The surface this nanobody covers is a mostly helical patch, with some loop residues, where charged side chains lie among aromatic and aliphatic ones. It belongs to the GT92 domain of the glycosyltransferase-like protein At2g41451 from Arabidopsis thaliana.

Target sequence: QTLPWIFYHKVIGVETFYLFVEGTAASPNVSRVLETIPGVNVIYRTRELEEEQAKSRIWNETWLEKFFYKPCNYELFVKQNLNMEMAITMARDAGMDWILHLDTDELVHPSGTREYSLRNLLRDVPADVDEVIFTNYESSVERDDIKEPFTEVSMFKKNFKHLPREVYYGNYKEATRGNPNYFLTYANGKSAARIQDHLRPNGAHRWHNYKTYPNIKELDEAAILHYTYSKFSDLTS

Starting nanobody: QLQLVESGGGLVQAGGSMRLSCAASRNIGALLVGWHRQAPGKQRELVAKIKNGNTSYADSVKGRFTISRDNTKNTVYLQMNSLKVEDTAVYYCAALDIWRSKVYWGQGTQVTVSS

The predicted pose of the binder on its target:
Amino acid sequence: QTLPWIFYHKVIGVETFYLFVEGTAASPNVSRVLETIPGVNVIYRTRELEEEQAKSRIWNETWLEKFFYKPCNYELFVKQNLNMEMAITMARDAGMDWILHLDTDELVHPSGTREYSLRNLLRDVPADVDEVIFTNYESSVERDDIKEPFTEVSMFKKNFKHLPREVYYGNYKEATRGNPNYFLTYANGKSAARIQDHLRPNGAHRWHNYKTYPNIKELDEAAILHYTYSKFSDLTS
Amino acid sequence: QLQLVESGGGLVQAGGSMRLSCAASRNIGALLVGWHRQAPGKQRELVAKIKNGNTSYADSVKGRFTISRDNTKNTVYLQMNSLKVEDTAVYYCAALDIWRSKVYWGQGTQVTVSS
Repeated sequence: QTLPWIFYHKVIGVETFYLFVEGTAASPNVSRVLETIPGVNVIYRTRELEEEQAKSRIWNETWLEKFFYKPCNYELFVKQNLNMEMAITMARDAGMDWILHLDTDELVHPSGTREYSLRNLLRDVPADVDEVIFTNYESSVERDDIKEPFTEVSMFKKNFKHLPREVYYGNYKEATRGNPNYFLTYANGKSAARIQDHLRPNGAHRWHNYKTYPNIKELDEAAILHYTYSKFSDLTS
Repeated sequence: QLQLVESGGGLVQAGGSMRLSCAASRNIGALLVGWHRQAPGKQRELVAKIKNGNTSYADSVKGRFTISRDNTKNTVYLQMNSLKVEDTAVYYCAALDIWRSKVYWGQGTQVTVSS
């Protein structure tokens, strides 16, 4: 799934990738293929990397520290923020203008742009805007034999953020068991930030700045397609 | 695999001092290291922790205990001053590997404070 994800984003204008790999993704057979792709930089999780991340600016910050002692779901959150922090420096040194943190089950969909181009979209963002938000759409599973979700899933529903709460909650009252926050986690989307002094991660989905409050704009011209369920069987188990 | 070995415990008079050591089998610079204690009939409690130079302490020991680290020796220390009978416990060294969500514990060292 990583190769289709890389090539998709290359087509829409992403030039440079920083891939933090571990486990089977770090095996020589997998990692060597990734390293041959122009613009792809593979970063391996080693003890040396972990020592470097422990020296990062965000290591001692309260918003991150509270997740250090949590179950594995929060382990991923900590890793993501530390990876994002390291990537700021690498992207700045490589001369990049924008940085985006994206999961490998997500595609940026610049459907409202000329030439279907994330590069053109970001180039046209006014200079005083520091961060742009892409809202997400969640995949709908159409068949129980889906093997390649990026090519086989064609139906998506917009997250509940764009709907009035009374419409969405009322229509799905039984499914939510009366919980108005049932779908809240699907409204996060992702954001790209202009690389600048004092930029920092702000959770896995956003960016912030140590010195200034970022000027943030939500863009209608692009969205995140999130592929939560790859097979019908995943829904029924 | 990480091994932690505590030493330095024993019997001490109230008002006295004692230094505990925790020797690690490998570099601990990327780990969150702390001291815990468990008194008879009580739950194990965090006493002190050290993270990238920042230290924190339980209220009951603040001002009396000092945690420190020597990365060249892969060792964490707990200096305990002005000891009280209430400090009697088994003291455990713990290291948290946040990247693997795993806590490593030593076997503990007994500290007994007599009046």

All structures and binding outcomes here are computed, and none is measured. Residues are numbered sequentially along each chain, not by an antibody scheme. Each step makes substitutions in the parent, the best binder so far.

## Step 1: Positions 51 and 99

What does Lys51Ser/Trp99Arg do to the starting nanobody?

The modelled interaction stays about the same, and the parent is kept. CDR2 loses a positive charge while CDR3 gains one in place of an aromatic ring. Neither design has a reliable pose, so contacts cannot explain the result.

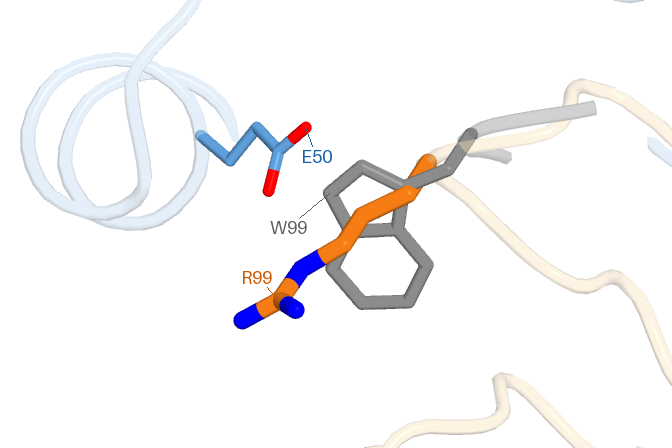
Trp99Arg near target Glu50, with the old binder laid onto the new pose, the old side chain gray, the new one orange and target residues blue. Here and below, any dashes link polar atoms that lie close in one sampled model; the discussion ignores those that don't recur across predictions.

## Step 2: Positions 32 and 99

How does Leu32Val/Trp99Glu fare?

It underperforms the parent in silico and is dropped. A hydrophobic CDR1 side chain shrinks and the CDR3 ring gives way to an acid. Losing nonpolar surface may matter, but the binder's placement is too uncertain to tell.

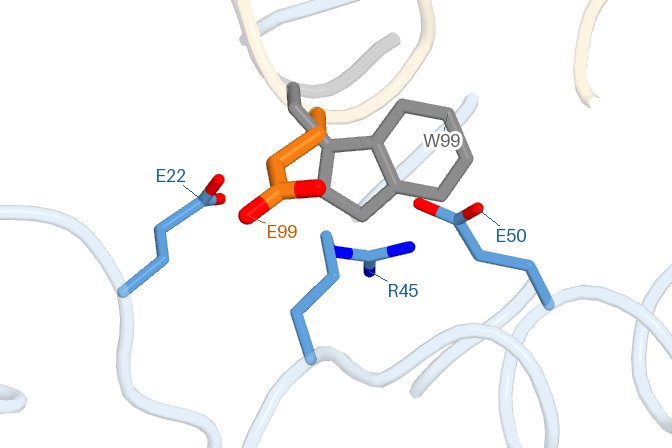
Trp99Glu near target Glu22, Arg45 and Glu50, with the old binder overlaid on the new pose.

## Step 3: Positions 96 and 99

What follows from Leu96Gly/Trp99Phe, both in CDR3?

The predicted interaction is essentially unchanged, so the parent stays. The pose remains unresolved. Glycine frees the backbone and phenylalanine offers a smaller ring; each could be neutral, or their effects could cancel.

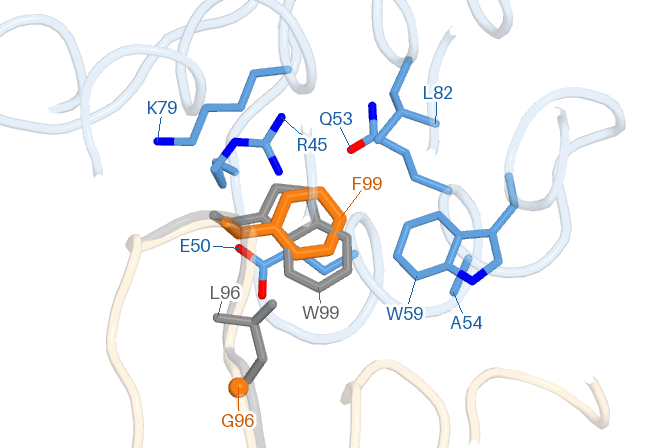
Leu96Gly/Trp99Phe with target residues including Arg45, Trp59, Lys79 and Leu82.

## Step 4: Position 99

What does Trp99His do alone?

The modelled interaction gets weaker, and tryptophan is retained. A smaller, more polar ring apparently suits this CDR3 position less well, though there is no dependable pose to show why.

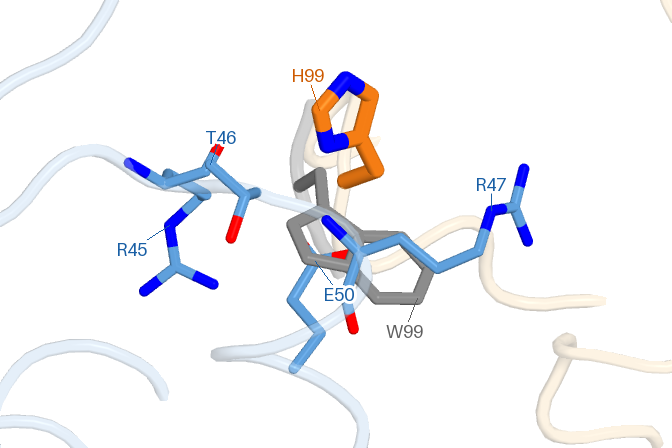
Trp99His near target Arg45, Thr46, Arg47 and Glu50, with the old binder overlaid on the new pose.

## Step 5: Positions 49 and 101

How does Lys49Tyr/Ser101Gln compare with the parent?

In silico it underperforms, and it is discarded. CDR2 trades a charge for an aromatic ring, and CDR3 gains a longer polar side chain. With the pose unsettled, the cause is unknown.

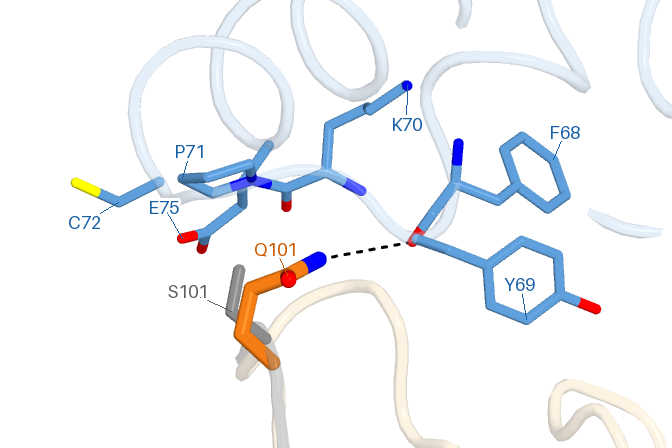
Ser101Gln with target residues including Phe68, Tyr69, Cys72 and Glu75.

## Step 6: Positions 99 and 101

What happens with Trp99Tyr/Ser101Ala?

The pair weakens the modelled interaction and is not kept. CDR3 gains a hydroxyl-bearing ring at 99 and loses a hydroxyl at 101, but no trustworthy contacts link either to the outcome.

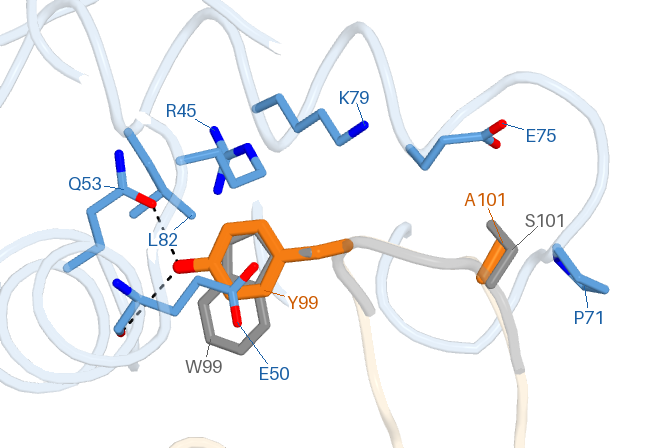
Trp99Tyr/Ser101Ala with target residues including Arg45, Glu50, Glu75 and Lys79.

## Step 7: Positions 54 and 99

What is the effect of Asn54Arg/Trp99Phe?

This design outperforms the parent in silico and replaces it. A well-defined pose now appears. In CDR2, Arg54 lies against target Asn60 and hydrogen-bonds to its backbone. In CDR3, Phe99 nestles among target Arg45, Glu50, Gln53, Trp59, Lys79 and Leu82, and its backbone hydrogen-bonds to Lys79.

Long charged side chains have nonpolar stems, which together with tryptophan and leucine plausibly make a good seat for a phenyl ring. Still, Phe99 brings no gain alongside Gly96 in step 3, and the credit here belongs to the pair.

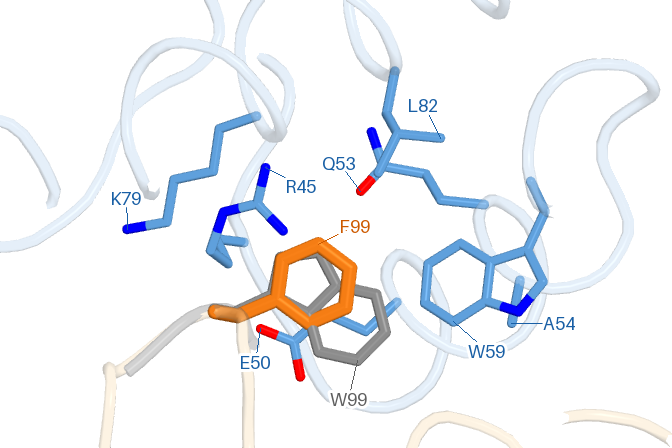
Trp99Phe with target residues including Arg45, Gln53, Trp59, Lys79 and Leu82.

## Step 8: Positions 32 and 99

How does the new parent respond to Leu32Ala/Phe99Asn?

The modelled interaction gets much weaker, so both are rejected. In the parent, Leu32 of CDR1 rests against target Trp59, Phe68 and Tyr69, while binder Phe99 fills its pocket. The variant can no longer be placed reliably. Lost hydrophobic contact is a likely cause, at either site or both.

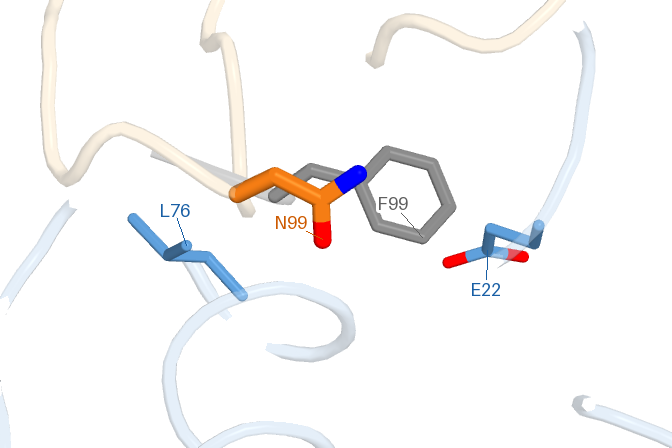
Phe99Asn near target Glu22 and Leu76, with the old binder overlaid on the new pose.

## Step 9: Positions 51 and 99

Where does Lys51Ile/Phe99Trp lead?

It underperforms by a wide margin in silico, and the parent stands. The parent's Lys51, in CDR2, forms a salt bridge with target Glu65 and hydrogen-bonds to target Asn60 and the Trp59 backbone. An isoleucine side chain can do none of this, and tryptophan adds bulk at 99. The pose becomes uncertain, and either substitution could be responsible.

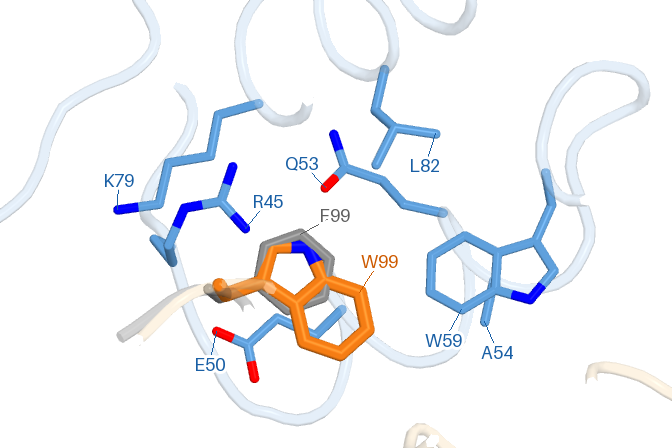
Phe99Trp with target residues including Arg45, Gln53, Trp59 and Leu82.

## Step 10: Position 52

What does Asn52Met do in CDR2?

The modelled interaction gets much stronger, and Met52 is carried forward. Asn52 hydrogen-bonds to the backbone of target Ala54 and touches target Trp59. Methionine instead lies along target Ala54 and Lys55, with its own backbone hydrogen-bonded to target Asn60. Elsewhere, binder Asn27 gains a hydrogen bond to target Glu51.

A flexible nonpolar side chain probably suits the alanine methyl and lysine stem better than an amide, which is costly to strip of water.

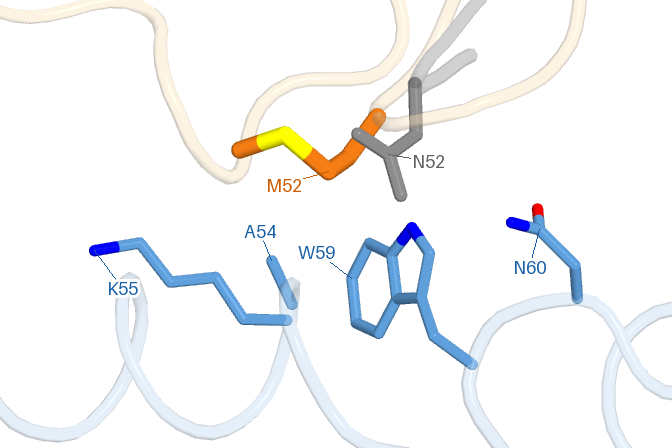
Asn52Met with target Ala54, Lys55, Trp59 and Asn60.

## Step 11: Positions 29 and 32

How does Gly29Ile/Leu32Ile, in CDR1, fare?

It far outperforms the parent in silico and takes its place. Gly29 only grazes target Ala54, whereas Ile29 sits against target Glu51. Ile32 keeps leucine's contacts with target Phe68 and Tyr69 but gives up Trp59. The branched side chains may add buried surface and stiffen the loop, although their separate contributions are unknown.

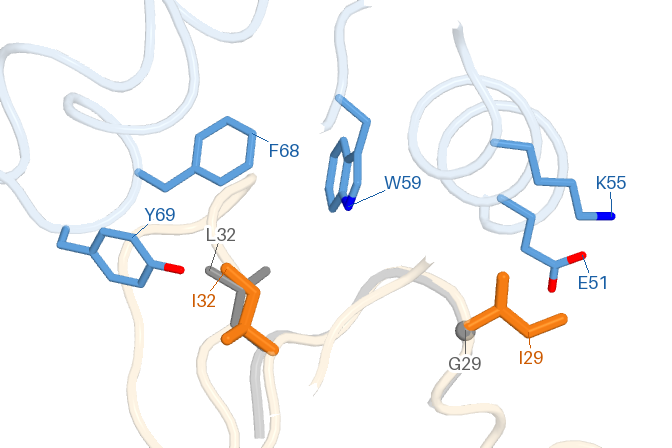
Gly29Ile/Leu32Ile with target Glu51, Lys55, Trp59, Phe68 and Tyr69.

## Step 12: Positions 30 and 52

What comes of Ala30Thr/Met52Asn?

A much weaker modelled interaction results, and neither is kept. In CDR1, Thr30 extends alanine's contact with target Glu50 to Glu51 and Ala54. Asn52 regains its hydrogen bond to the target Ala54 backbone but lacks methionine's packing. Binder Ile32 also loses target Phe68, and binder Lys49 its bond to target Tyr69. Step 10 makes the loss of methionine a likely cause, though threonine may contribute.

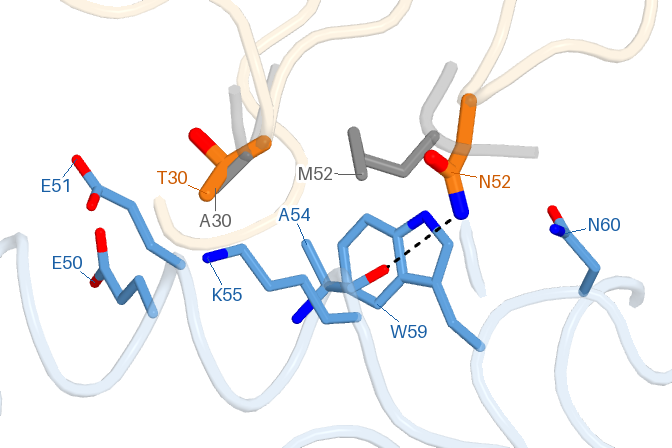
Ala30Thr/Met52Asn with target residues including Glu50, Glu51, Ala54 and Lys55.

## Step 13: Positions 51 and 53

What happens when CDR2 takes Lys51Pro/Gly53Glu?

The variant underperforms badly in silico and is dropped. Pro51 only skims target Trp59, Asn60 and Glu65, the partners of lysine's hydrogen bonds and salt bridge. Glu53, like glycine, hardly reaches target Asn60. Binder Met52 loses its packing, and new contacts, such as binder Arg54 with target Thr62, do not compensate. Both substitutions restrict the backbone, so the loop's shape may also suffer.

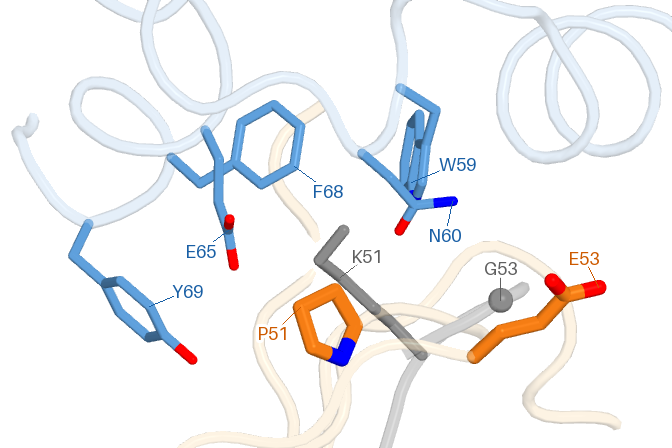
Lys51Pro/Gly53Glu with target Trp59, Asn60, Glu65, Phe68 and Tyr69.

## Step 14: Position 51

What does Lys51Trp do by itself?

It makes the modelled interaction much weaker, so lysine stays. Trp51 still hydrogen-bonds to target Asn60 and touches Glu65, but lacks the salt bridge and the bond to the Trp59 backbone. Binder Lys49 switches from target Tyr69 to Glu65, while binder Arg54 loses its bridge to that glutamate. The site appears to favor a slender cation over a bulky ring.

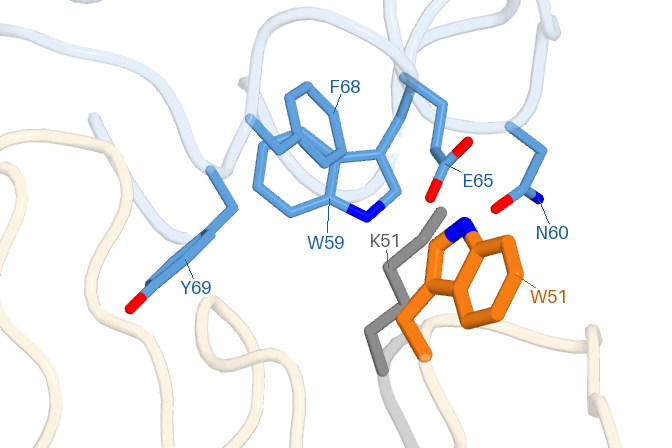
Lys51Trp with target Trp59, Asn60, Glu65, Phe68 and Tyr69.

## Step 15: Position 99

How does Phe99Trp fare alone?

In silico it greatly underperforms the parent, which keeps phenylalanine. Tryptophan retains most of the pocket contacts but loses target Trp59. Farther away, binder Lys51 loses its salt bridge to target Glu65, and binder Ile98 its contact with target Phe68. The larger ring probably shifts the binder enough to disturb other parts of the interface.

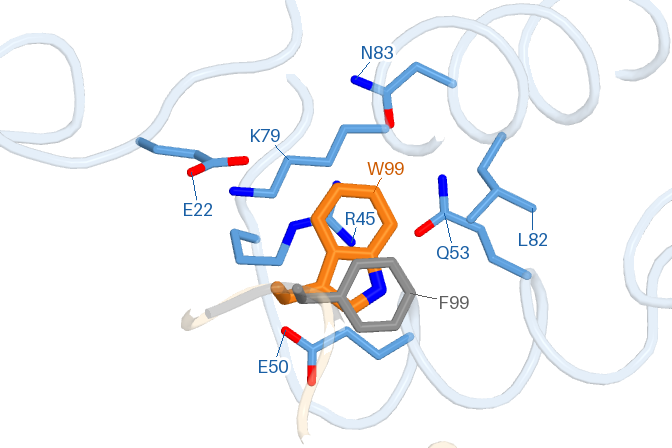
Phe99Trp with target residues including Arg45, Glu50, Gln53, Lys79 and Leu82.

## Step 16: Positions 27 and 49

What is the result of Asn27Arg/Lys49Val?

The two designs are about level in silico, and the parent remains. In CDR1, Arg27 turns a hydrogen bond with target Glu51 into a salt bridge. In CDR2, Val49 loses lysine's hydrogen bond to target Tyr69 and finds no lasting partner. A gain may offset a loss, or both positions may simply be tolerant.

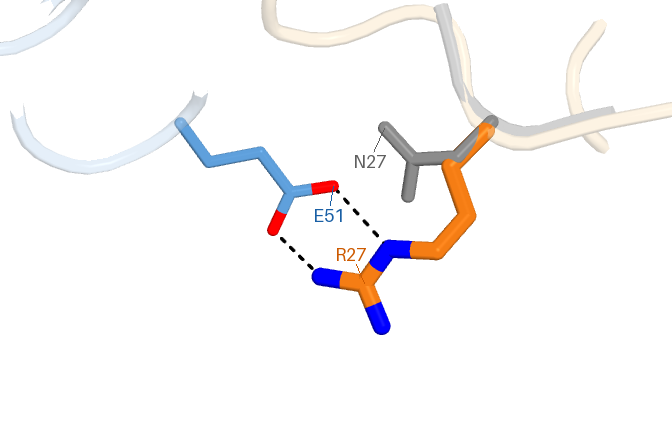
Asn27Arg with target Glu51.

## Step 17: Positions 49 and 98

How does Lys49Thr/Ile98Trp compare?

The modelled interaction is far weaker, and the pair is rejected. In CDR3, Ile98 touches target Trp59 and Phe68. Trp98 leaves Trp59, reaches target Glu75, Val78 and Lys79, and hydrogen-bonds to the Phe68 backbone. Meanwhile, binder Ile32 loses Phe68 and binder Lys51 loses its bond to the Trp59 backbone.

Thr49 gives up the bond to target Tyr69, but so does Val49 in step 16, with no net cost. That suggests crowding by Trp98, without proving it.

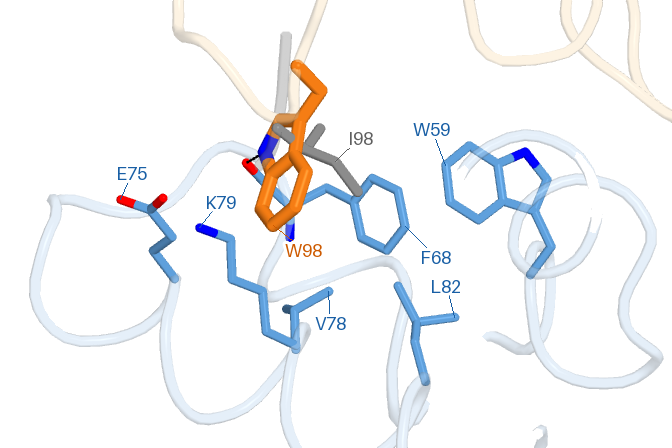
Ile98Trp with target residues including Trp59, Phe68, Glu75, Val78 and Lys79.

## Step 18: Positions 54 and 101

What follows from Arg54His/Ser101Phe?

Predicted binding hardly moves, so the parent is retained. His54 just brushes target Asn60, lacking arginine's hydrogen bond there and its salt bridge to target Glu65. Ser101 touches target Cys72 and hydrogen-bonds to Glu75, whereas Phe101 lies against target Lys70, Pro71 and Glu75. This packing, with a new salt bridge from binder Asp97 to target Arg47, may balance the losses, which include binder Lys51's bridge to Glu65.

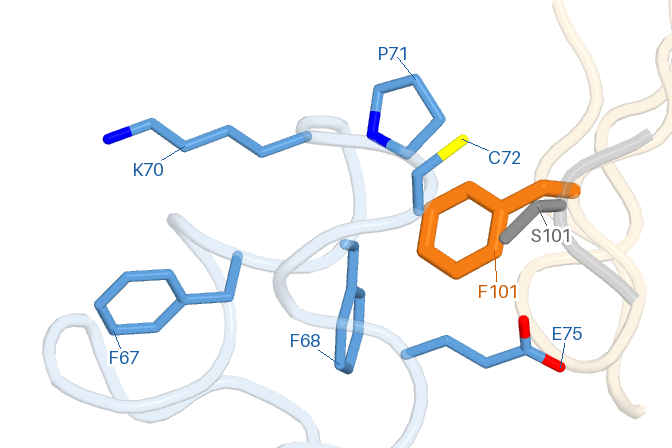
Ser101Phe with target residues including Lys70, Pro71, Cys72 and Glu75.

## Step 19: Position 54

What does Arg54Lys do?

It leaves the modelled interaction about as strong, and arginine stays. Lys54 preserves the contact with target Asn60 and the salt bridge to target Glu65, but not the hydrogen bond to the Asn60 backbone. That bond therefore seems to add little.

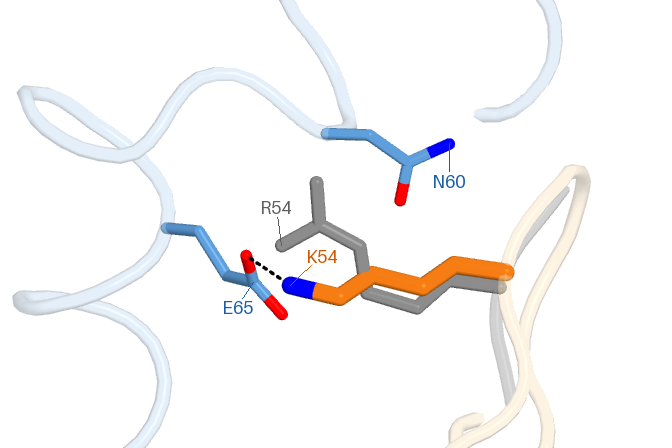
Arg54Lys with target Asn60 and Glu65.

## What this target wants

The best design is the parent from step 11, carrying Gly29Ile/Leu32Ile/Asn52Met/Asn54Arg/Trp99Phe. It far outperforms the starting nanobody in silico, and its interface is predicted with confidence.

Final sequence: QLQLVESGGGLVQAGGSMRLSCAASRNIIALIVGWHRQAPGKQRELVAKIKMGRTSYADSVKGRFTISRDNTKNTVYLQMNSLKVEDTAVYYCAALDIFRSKVYWGQGTQVTVSS

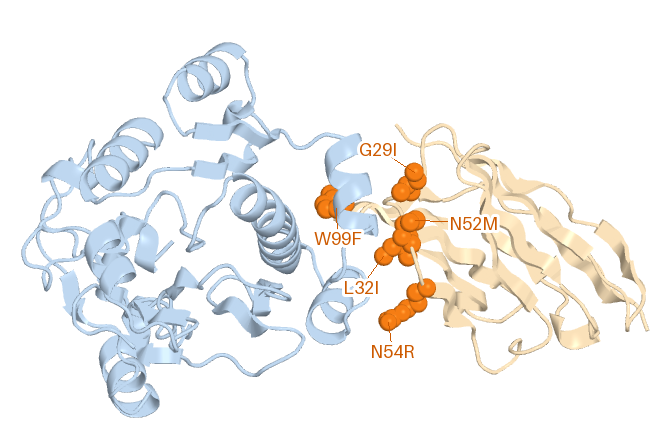
The whole final complex, with the target pale blue, the binder pale orange and side chains that differ from the start as orange spheres.

The predictions most clearly favor three binder residues, each tested by a single substitution. Position 99 prefers phenylalanine, a compact nonpolar ring, in the pocket around target Trp59, Lys79 and Leu82. Position 51 prefers lysine, whose amine can reach target Glu65, Asn60 and the Trp59 backbone. Position 52 prefers flexible, nonpolar methionine to asparagine beside target Ala54 and Lys55.

Isoleucines at binder positions 29 and 32 are favored as a pair, and the binder's aliphatic Ile32, Leu96 and Ile98 cover the target's aromatic patch of Trp59, Phe68 and Tyr69. Binder position 54 accepts arginine or lysine, while 27, 49 and 101 show some latitude, though only in paired substitutions.

The predictions argue against tryptophan at 51 or 99 and, less directly, against polar side chains at 99, smaller ones at 32, proline at 51 and extra bulk at 98. They favor side chains that add contact while leaving the central packing and the polar network around binder Lys51 intact.